The target is a rubrerythrin diiron-binding domain-containing protein from Clostridia: MFRASEVFAFARAMEEKGRAFYQAMADGARDDKVRRLFERLALEEARHIRDFDELASTAAPYDPPESYPGEYEAYMQALVDSNIFPKDIQPEALAGQIGSDKEALNFAIQLEKEALLFFSGLKNLVSLTETSLIDELLRQERRHLCELHSALEEVQP

The starting design is a 92-residue minibinder: GKSREERRRERLARRLRREIRRLIRAAENGEYDIDSIKEALEDIPDDALAPIFAEVIEELRDDLKGLSLVVRVLVGAALFALVFASFAARRR

The predicted pose of the binder on its target:
């Protein structure tokens, strides 16, 4: 069954993957400006996690309709079985796989675009009261994208 | 034989599988574009989206398990966001 609390759990999982990614990139960064940028982005993602935890604890009951029985379970089973939805990210292992600040920034830019897509969709599943939080998150993710692009332009090829 | 509907479902699954493989290869090279996967998902009827996605992901299980951690995180985040946005858009 797909419920409002599960919508916020999905949002939290997305933010946790972003936080873990930014922490790993900060740990592996060679340029101090790049490291500080990723450290700040990780902290901002951590705040979003707390925001979604609060929403999950206070949200009114809301069950977005399934197109057919078991639709949500089918999505989750496919993701779990594939290990495509990583639950336990090891920041050191992630940092060891990225060879440059340029690669880290390019991956971060793509994650911010994906976050924008996710949060735009999330607005369809939340109440009007909760939409203002999602709009603020969208504004922040667009700012992150701009900051990452600026940092990318400063980094050596 | 196969019905017309079964053939259509198979075409949609093949298209989605092809686009996910392109995403994987592009992600391994550090460059990728999710627009074609987004379009492939949009063509799938509401009642077929989750079953087709589940089928395709199951078929690609070994491909997905072989990804490096960085590529898996990026591909996983992309697919999660795309499928979620498609699911959410259909709820309006």
């Amino acid at each position: 069954m797909f419920r409002a609390s599960e919508v916020f759990a999905f949002a939290r999982a997305m933010e946790e993957k972003g936080r873990a990614f930014y922490q790993a990139m900060a740990d592996g960064a060679r340029d101090d400006k790049v490291r500080r940028l990723f450290e700040r982005l990780a902290l901002e993602e951590a705040r979003h996690i707390r925001d979604f935890d609060e929403l999950a604890s206070t949200a009114a009951p809301y069950d977005p309709p399934e197109s057919y029985p078991g639709e949500y379970e089918a999505y989750m089973q496919a993701l779990v079985d594939s290990n495509i939805f990583p639950k336990d990210i090891q920041p050191e292992a992630l940092a060891g796989q990225i060879g440059s600040d340029k690669e880290a920034l390019n991956f971060a830019i793509q994650l911010e675009k994906e976050a924008l897509l996710f949060f735009s969709g999330l607005k369809n599943l939340v109440s009007l009261t909760e939409t203002s939080l999602i709009d603020e998150l969208l504004r922040q993710e667009r700012r992150h994208l701009c900051e990452l692009h600026s940092a990318l332009e400063e980094v050596q090829p | 034989g196969k019905s017309r509907e079964e053939r259509r479902r198979e075409r949609l699954a093949r298209r989605l599988r092809r686009e996910i493989r392109r995403l994987i290869r592009a992600a391994e090279n550090g460059e990728y574009d999710i627009d074609s996967i987004k379009e492939a998902l949009e063509d799938i009827p509401d009642d077929a989206l989750a079953p087709i996605f589940a089928e395709v992901i199951e078929e690609l299980r070994d491909d997905l398990k072989g990804l490096s951690l960085v590529v898996r995180v990026l591909v996983g985040a992309a697919l999660f966001a795309l499928v979620f946005a498609s699911f959410a858009a259909r709820r309006r």

The site is a largely helical surface, where nonpolar target residues such as F10, M14, Y75, F107, F118 and L125 lie alongside acidic E71 and E114. The binder meets it mainly through helices 3 and 4. All structures and outcomes here are computed, and none rests on a binding measurement. Each variant is compared with the current lead, initially the starting design. Residues belong to the binder unless marked as the target's.

G30→S + F84→E alters a loop glycine with no steady contact and a helix 4 ring lying against target F118, G121, L122 and L125. This binder is predicted to grip far worse. No reliable pose emerges; burying a charge among nonpolar residues is a plausible cause.

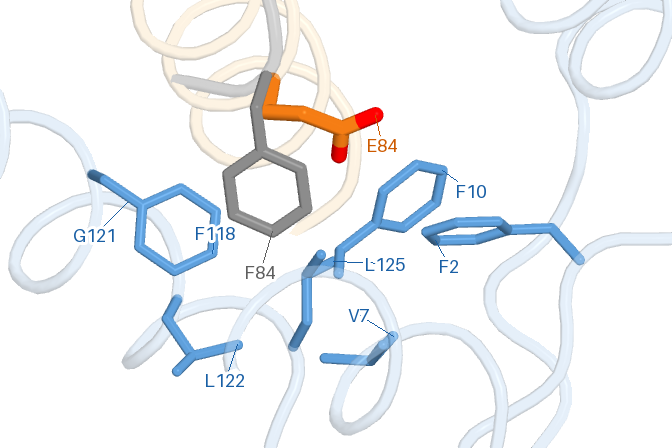
F84→E overlaid on the starting pose near target F118, L122 and L125, with the old side chain gray, the new orange and target residues blue. Each close-up shows one of several predicted models, with close polar atoms joined by dashes; the text follows the consensus of the predictions, so the two can differ.

R61→H + V75→L + F84→S replaces the same ring and two residues without steady contacts. Modelled engagement with the target fades. The binder's placement is uncertain, but serine probably leaves the nonpolar patch uncovered.

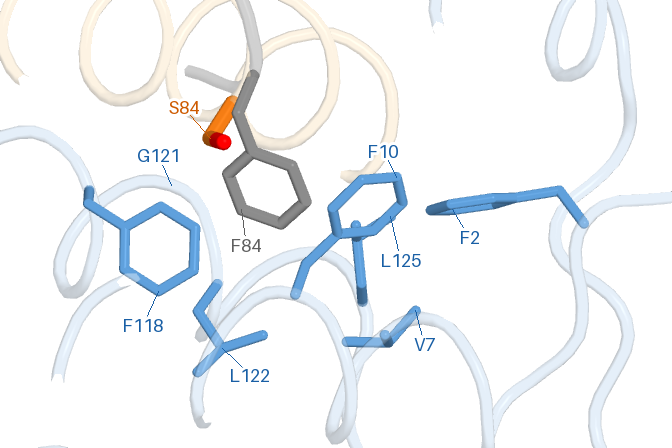
F84→S overlaid on the starting pose near target F118, L122 and L125.

A77→R + V83→M changes two helix 4 residues: A77 grazes target L111 and E114, and V83 rests on target Y75. Calculations indicate that the pair favors complex formation, and it becomes the current lead. R77 forms a salt bridge with target E114, hydrogen-bonds to the backbone of target M14 and L111, and lies against target F85. M83 additionally reaches target L79. Both longer side chains may fill unused space, though their contributions are not separated.

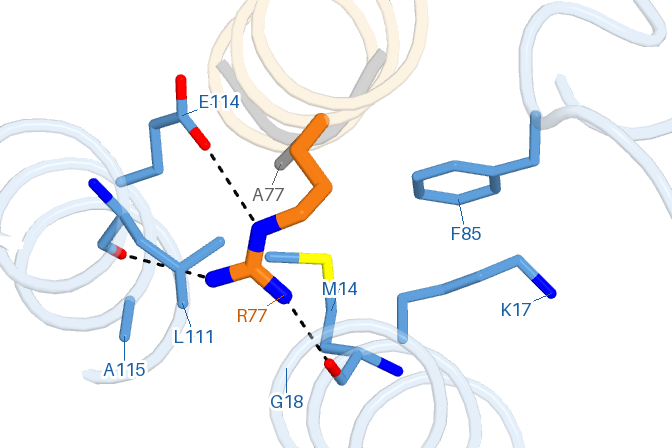
A77→R among target M14, F85, L111 and E114.

V70→Q + R77→N replaces that arginine and a valine nestled against target L94, Q97, I98 and F107. Binding-wise, the variant is predicted to be greatly impaired. It finds no dependable pose. Asparagine cannot keep the salt bridge, and glutamine may suit the mostly nonpolar patch poorly.

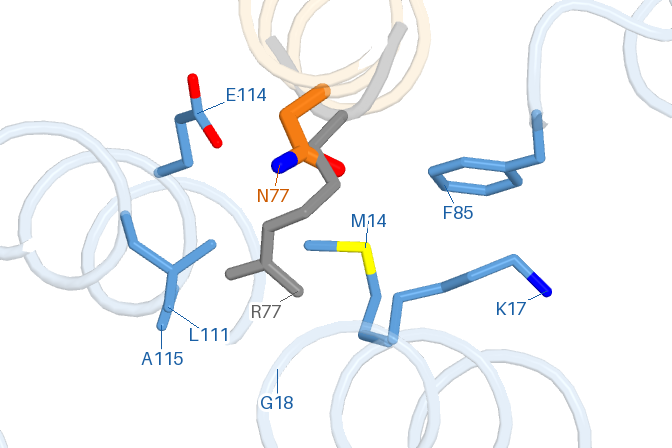
R77→N overlaid on the earlier pose near target M14, L111 and E114.

S68→L + G76→Y + A88→Q enlarges three small residues. S68 brushes target Q97, G76 skims target I84 and F85, and A88 sits on target G121 and L125. The predicted grip is much worse. The pose is unresolved, but added bulk could hold helix 4 off the surface.

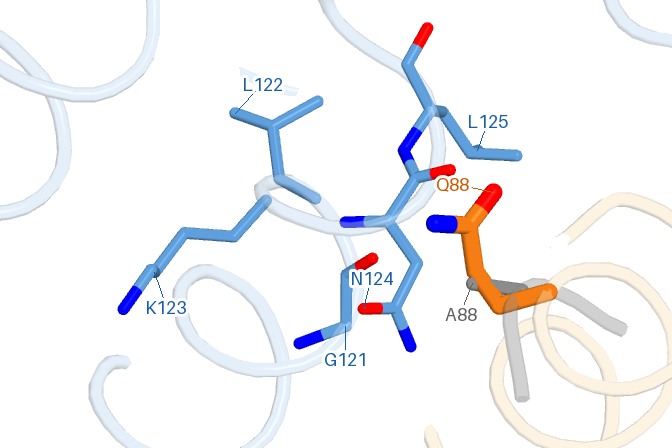
A88→Q overlaid on the earlier pose near target G121, N124 and L125.

D46→M + R61→Y + L69→Q removes an acid near target E71, an arginine without steady contact and a leucine touching target A93 and L94. Computed engagement fades sharply. M46 has no steady partner, Y61 meets target N83, and Q69 hydrogen-bonds to target Q97 but leaves target L94. Lost nonpolar packing, including that of L49 on target Y75, may outweigh the relief of charge repulsion.

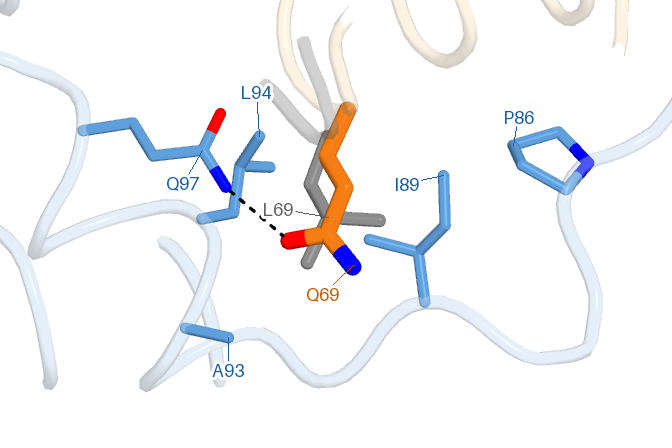
L69→Q beside target I89, A93, L94 and Q97.

L49→F + L82→I exchanges leucines resting on target Y75 and L117, respectively. Calculations indicate that this disfavors complex formation. F49 keeps the same partner, whereas I82 only grazes target L117, perhaps because isoleucine branches nearer the backbone and reaches it less well.

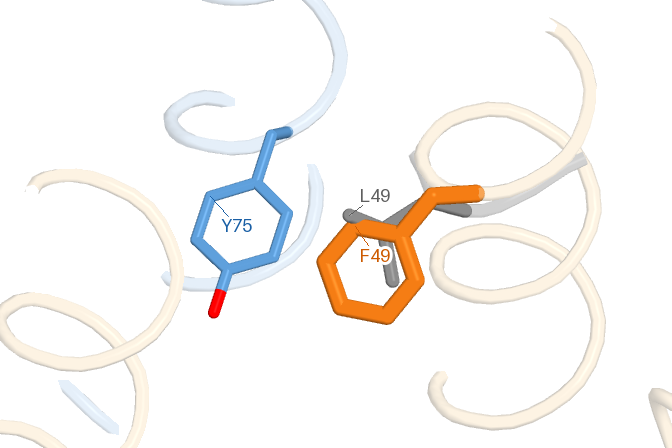
L49→F beside target Y75.

F80→L + R92→K replaces a ring surrounded by target F10, M14, L79, F85 and F118, and the terminal arginine on target N124. Predicted binding is impaired. L80 gains target M76 but loses target M14, L79 and F118, while K92 makes no lasting contact. Leucine probably underfills this aromatic pocket.

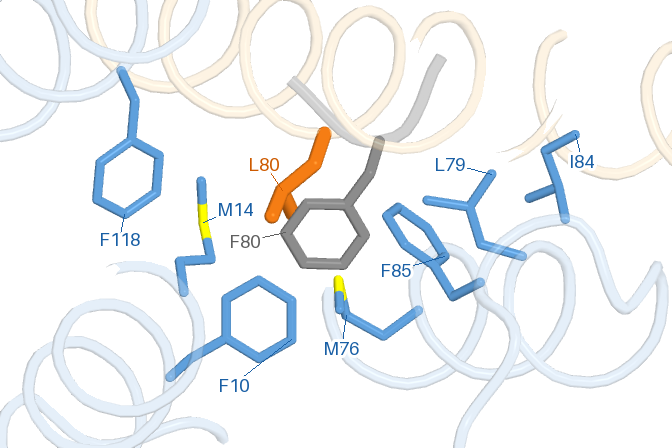
F80→L among target F10, M14, M76, F85 and F118.

Y32→R + R90→L + R92→W changes a tyrosine hydrogen-bonded to target E114 and arginines that skim target Y75 and rest on target N124. This binder is expected to grip far worse. With no trustworthy pose, contacts cannot show which swap matters.

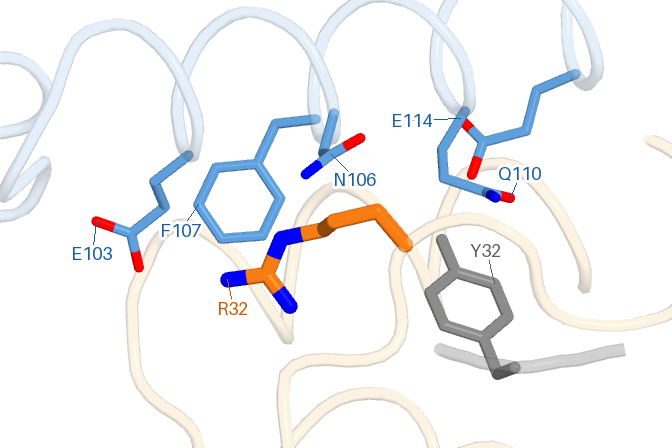
Y32→R overlaid on the earlier pose near target Q110 and E114.

D46→M + G76→W + F84→W alters the acid near target E71, the glycine beside target I84 and F85, and the ring on target F118, L122 and L125. Modelled engagement drops steeply. No placement is convincing; the tryptophans may be too large for this closely fitted helix face.

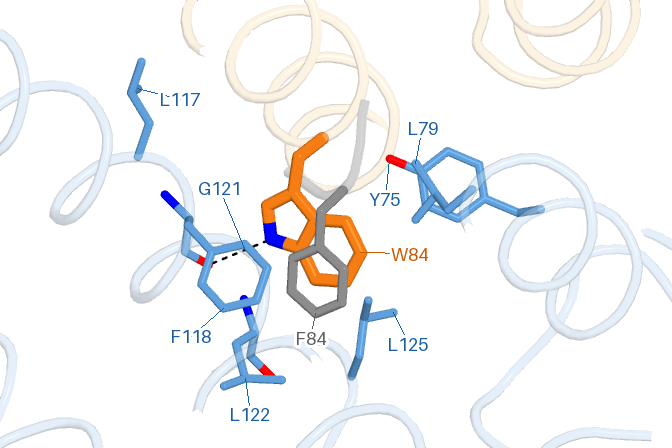
F84→W near target F118, G121, L122 and L125.

I57→M + V70→P + R91→A spans the interface. I57 touches target S82 and I84, and V70 meets target L94, Q97, I98 and F107. R91 pairs with target E71 and hydrogen-bonds to the backbone of target P65. Calculations indicate that these swaps favor complex formation, and all three pass into the current lead. M57 retains target S82, P70 retains target L94, Q97 and F107, and A91 lies on target Y72. Contacts alone do not explain the gain, although proline may steady the first turn of helix 4.

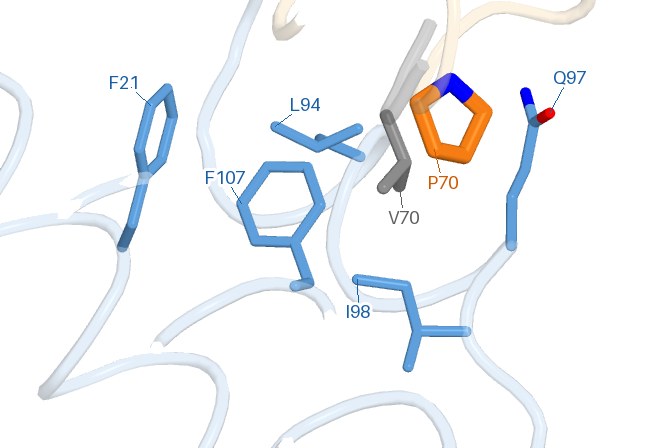
V70→P near target L94, Q97, I98 and F107.

G30→N + R61→K changes a loop residue and a helix 3 residue, neither in steady contact with the target. Binding-wise, the prediction is a severe impairment. N30 now touches target N106 and K61 stays free, which hardly explains the loss. The loop may need glycine's flexibility.

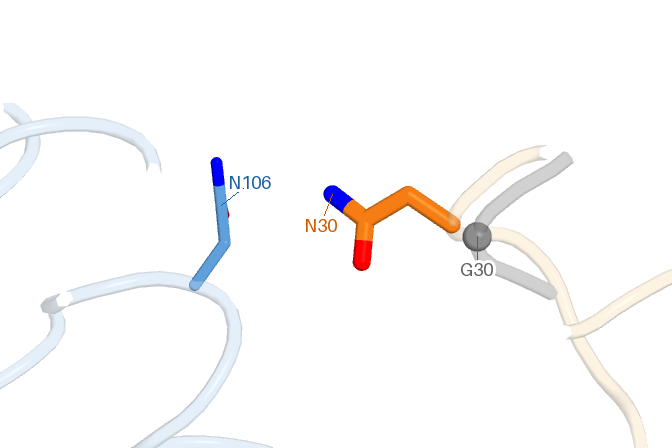
G30→N beside target N106.

A85→V + S86→D alters an alanine on target L117 and its neighbor, which lacks a steady partner. The modelled grip is far worse. No clear pose results; both replacements are relatively poor helix formers and might unsettle helix 4.

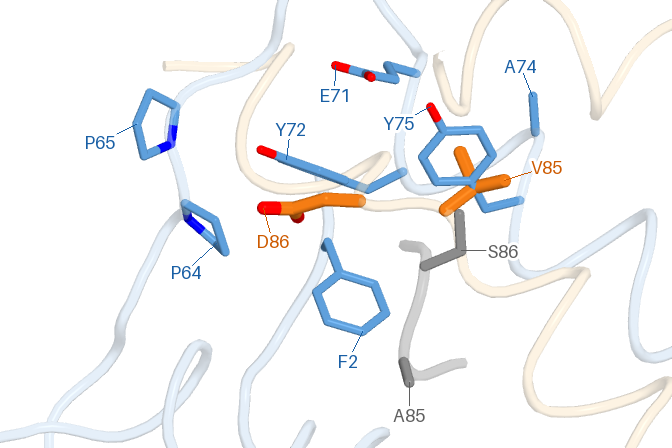
A85→V + S86→D overlaid on the earlier pose, with target E71, Y72 and Y75.

R72→L + A81→W replaces an arginine grazing target N83 and an alanine against target L117 and F118. Predicted engagement fades greatly. L72 meets target I84 and W81 keeps the alanine's partners, but A78 loses target E114 and A85 loses target L117. The large ring may wedge the helices apart.

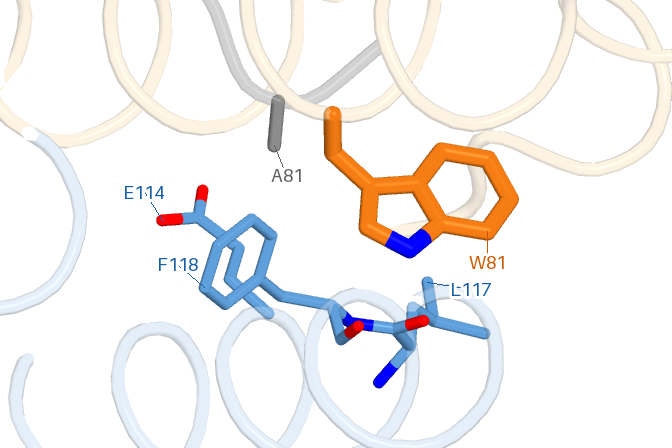
A81→W beside target E114, L117 and F118.

P70→I + F87→W changes the proline on target L94, Q97 and F107 and a ring on target Y72, Y75 and L125. Calculations indicate that the pair disfavors complex formation. I70 trades target L94 for I98, and W87 adds target P64 and E71. However, L69, V73 and L74 each lose a partner, suggesting that the start of helix 4 sits less well.

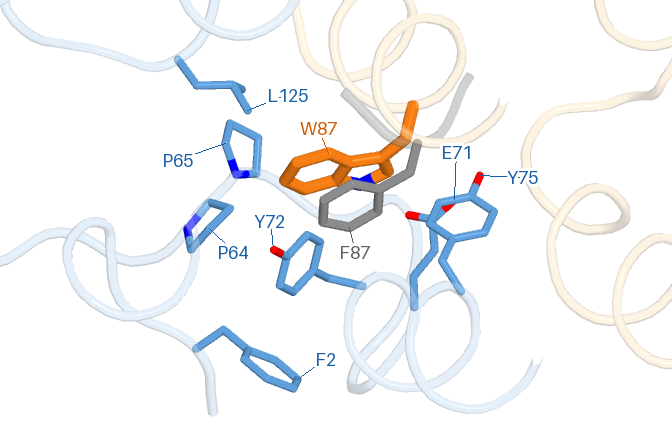
F87→W among target P64, E71, Y72, Y75 and L125.

G30→N + R61→K + F84→I revisits two positions without steady contacts and replaces the ring on target V7, F118, L122 and L125. Computed binding is impaired. N30 touches target N106, K61 brushes target D81, and I84 keeps most of the ring's partners. The first two swaps fare worse alone, so isoleucine need not be at fault and may be tolerated as a compact nonpolar residue.

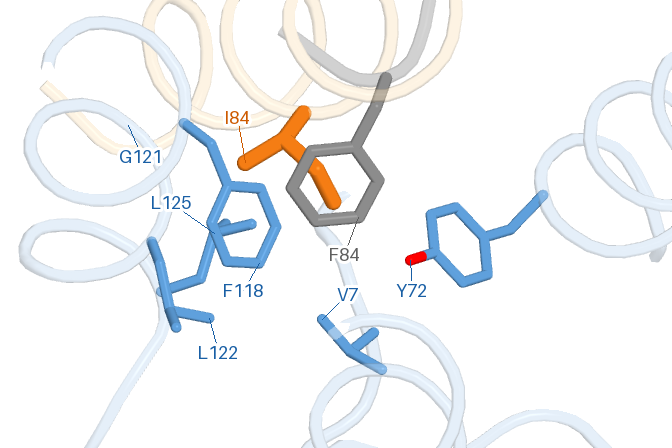
F84→I among target V7, F118, G121 and L125.

F87→L + A91→R changes the ring on target Y72, Y75 and L125 and the alanine on target Y72. This binder is predicted to grip worse. L87 trades target L125 for E71, and R91 merely skims target P65 without regaining its salt bridge. Reduced nonpolar cover at this end of the helix may be responsible.

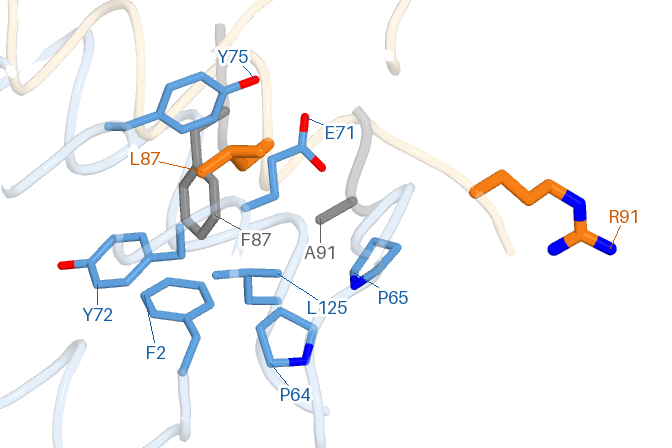
F87→L + A91→R near target P65, E71, Y72, Y75 and L125.

The best design overall carries I57→M + V70→P + A77→R + V83→M + R91→A. It is predicted to bind far better than the start, with moderate confidence in its modelled interface.

Its sequence is: GKSREERRRERLARRLRREIRRLIRAAENGEYDIDSIKEALEDIPDDALAPIFAEVMEELRDDLKGLSLPVRVLVGRALFALMFASFAARAR

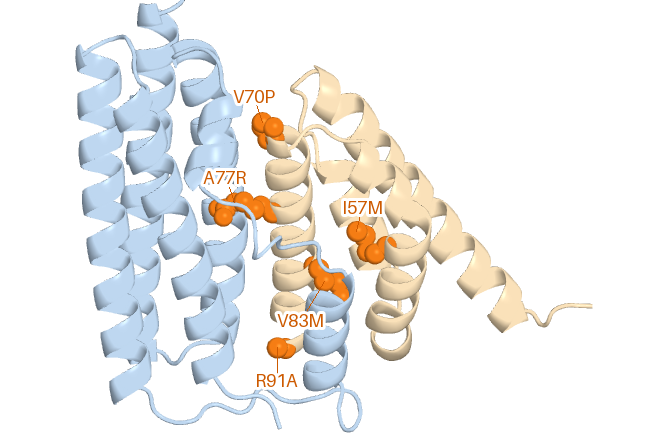
The final complex, with the target pale blue, the binder pale orange and side chains that differ from the start as orange spheres.

The predictions favor a binder whose helix 4 presents a closely fitted nonpolar face, with R77 reaching target E114. F80 fills the pocket around target F10, M14 and F85. Position 84 appears to need a moderately sized nonpolar side chain against target F118 and L125, while M83 and F87 cover target Y75. L69, P70, V73 and L74 occupy the patch around target L94 and F107, and L49, F53 and M57 add nonpolar support from helix 3.

The predictions also favor small residues at 76, 81, 85, 88 and 91, and retention of G30, R61 and L82. They argue against bulk where the helices approach closely, polar replacements at 69, 70 or 84, and shorter side chains at 77 or 80. Because every variant combines swaps, these preferences for individual positions remain inferences.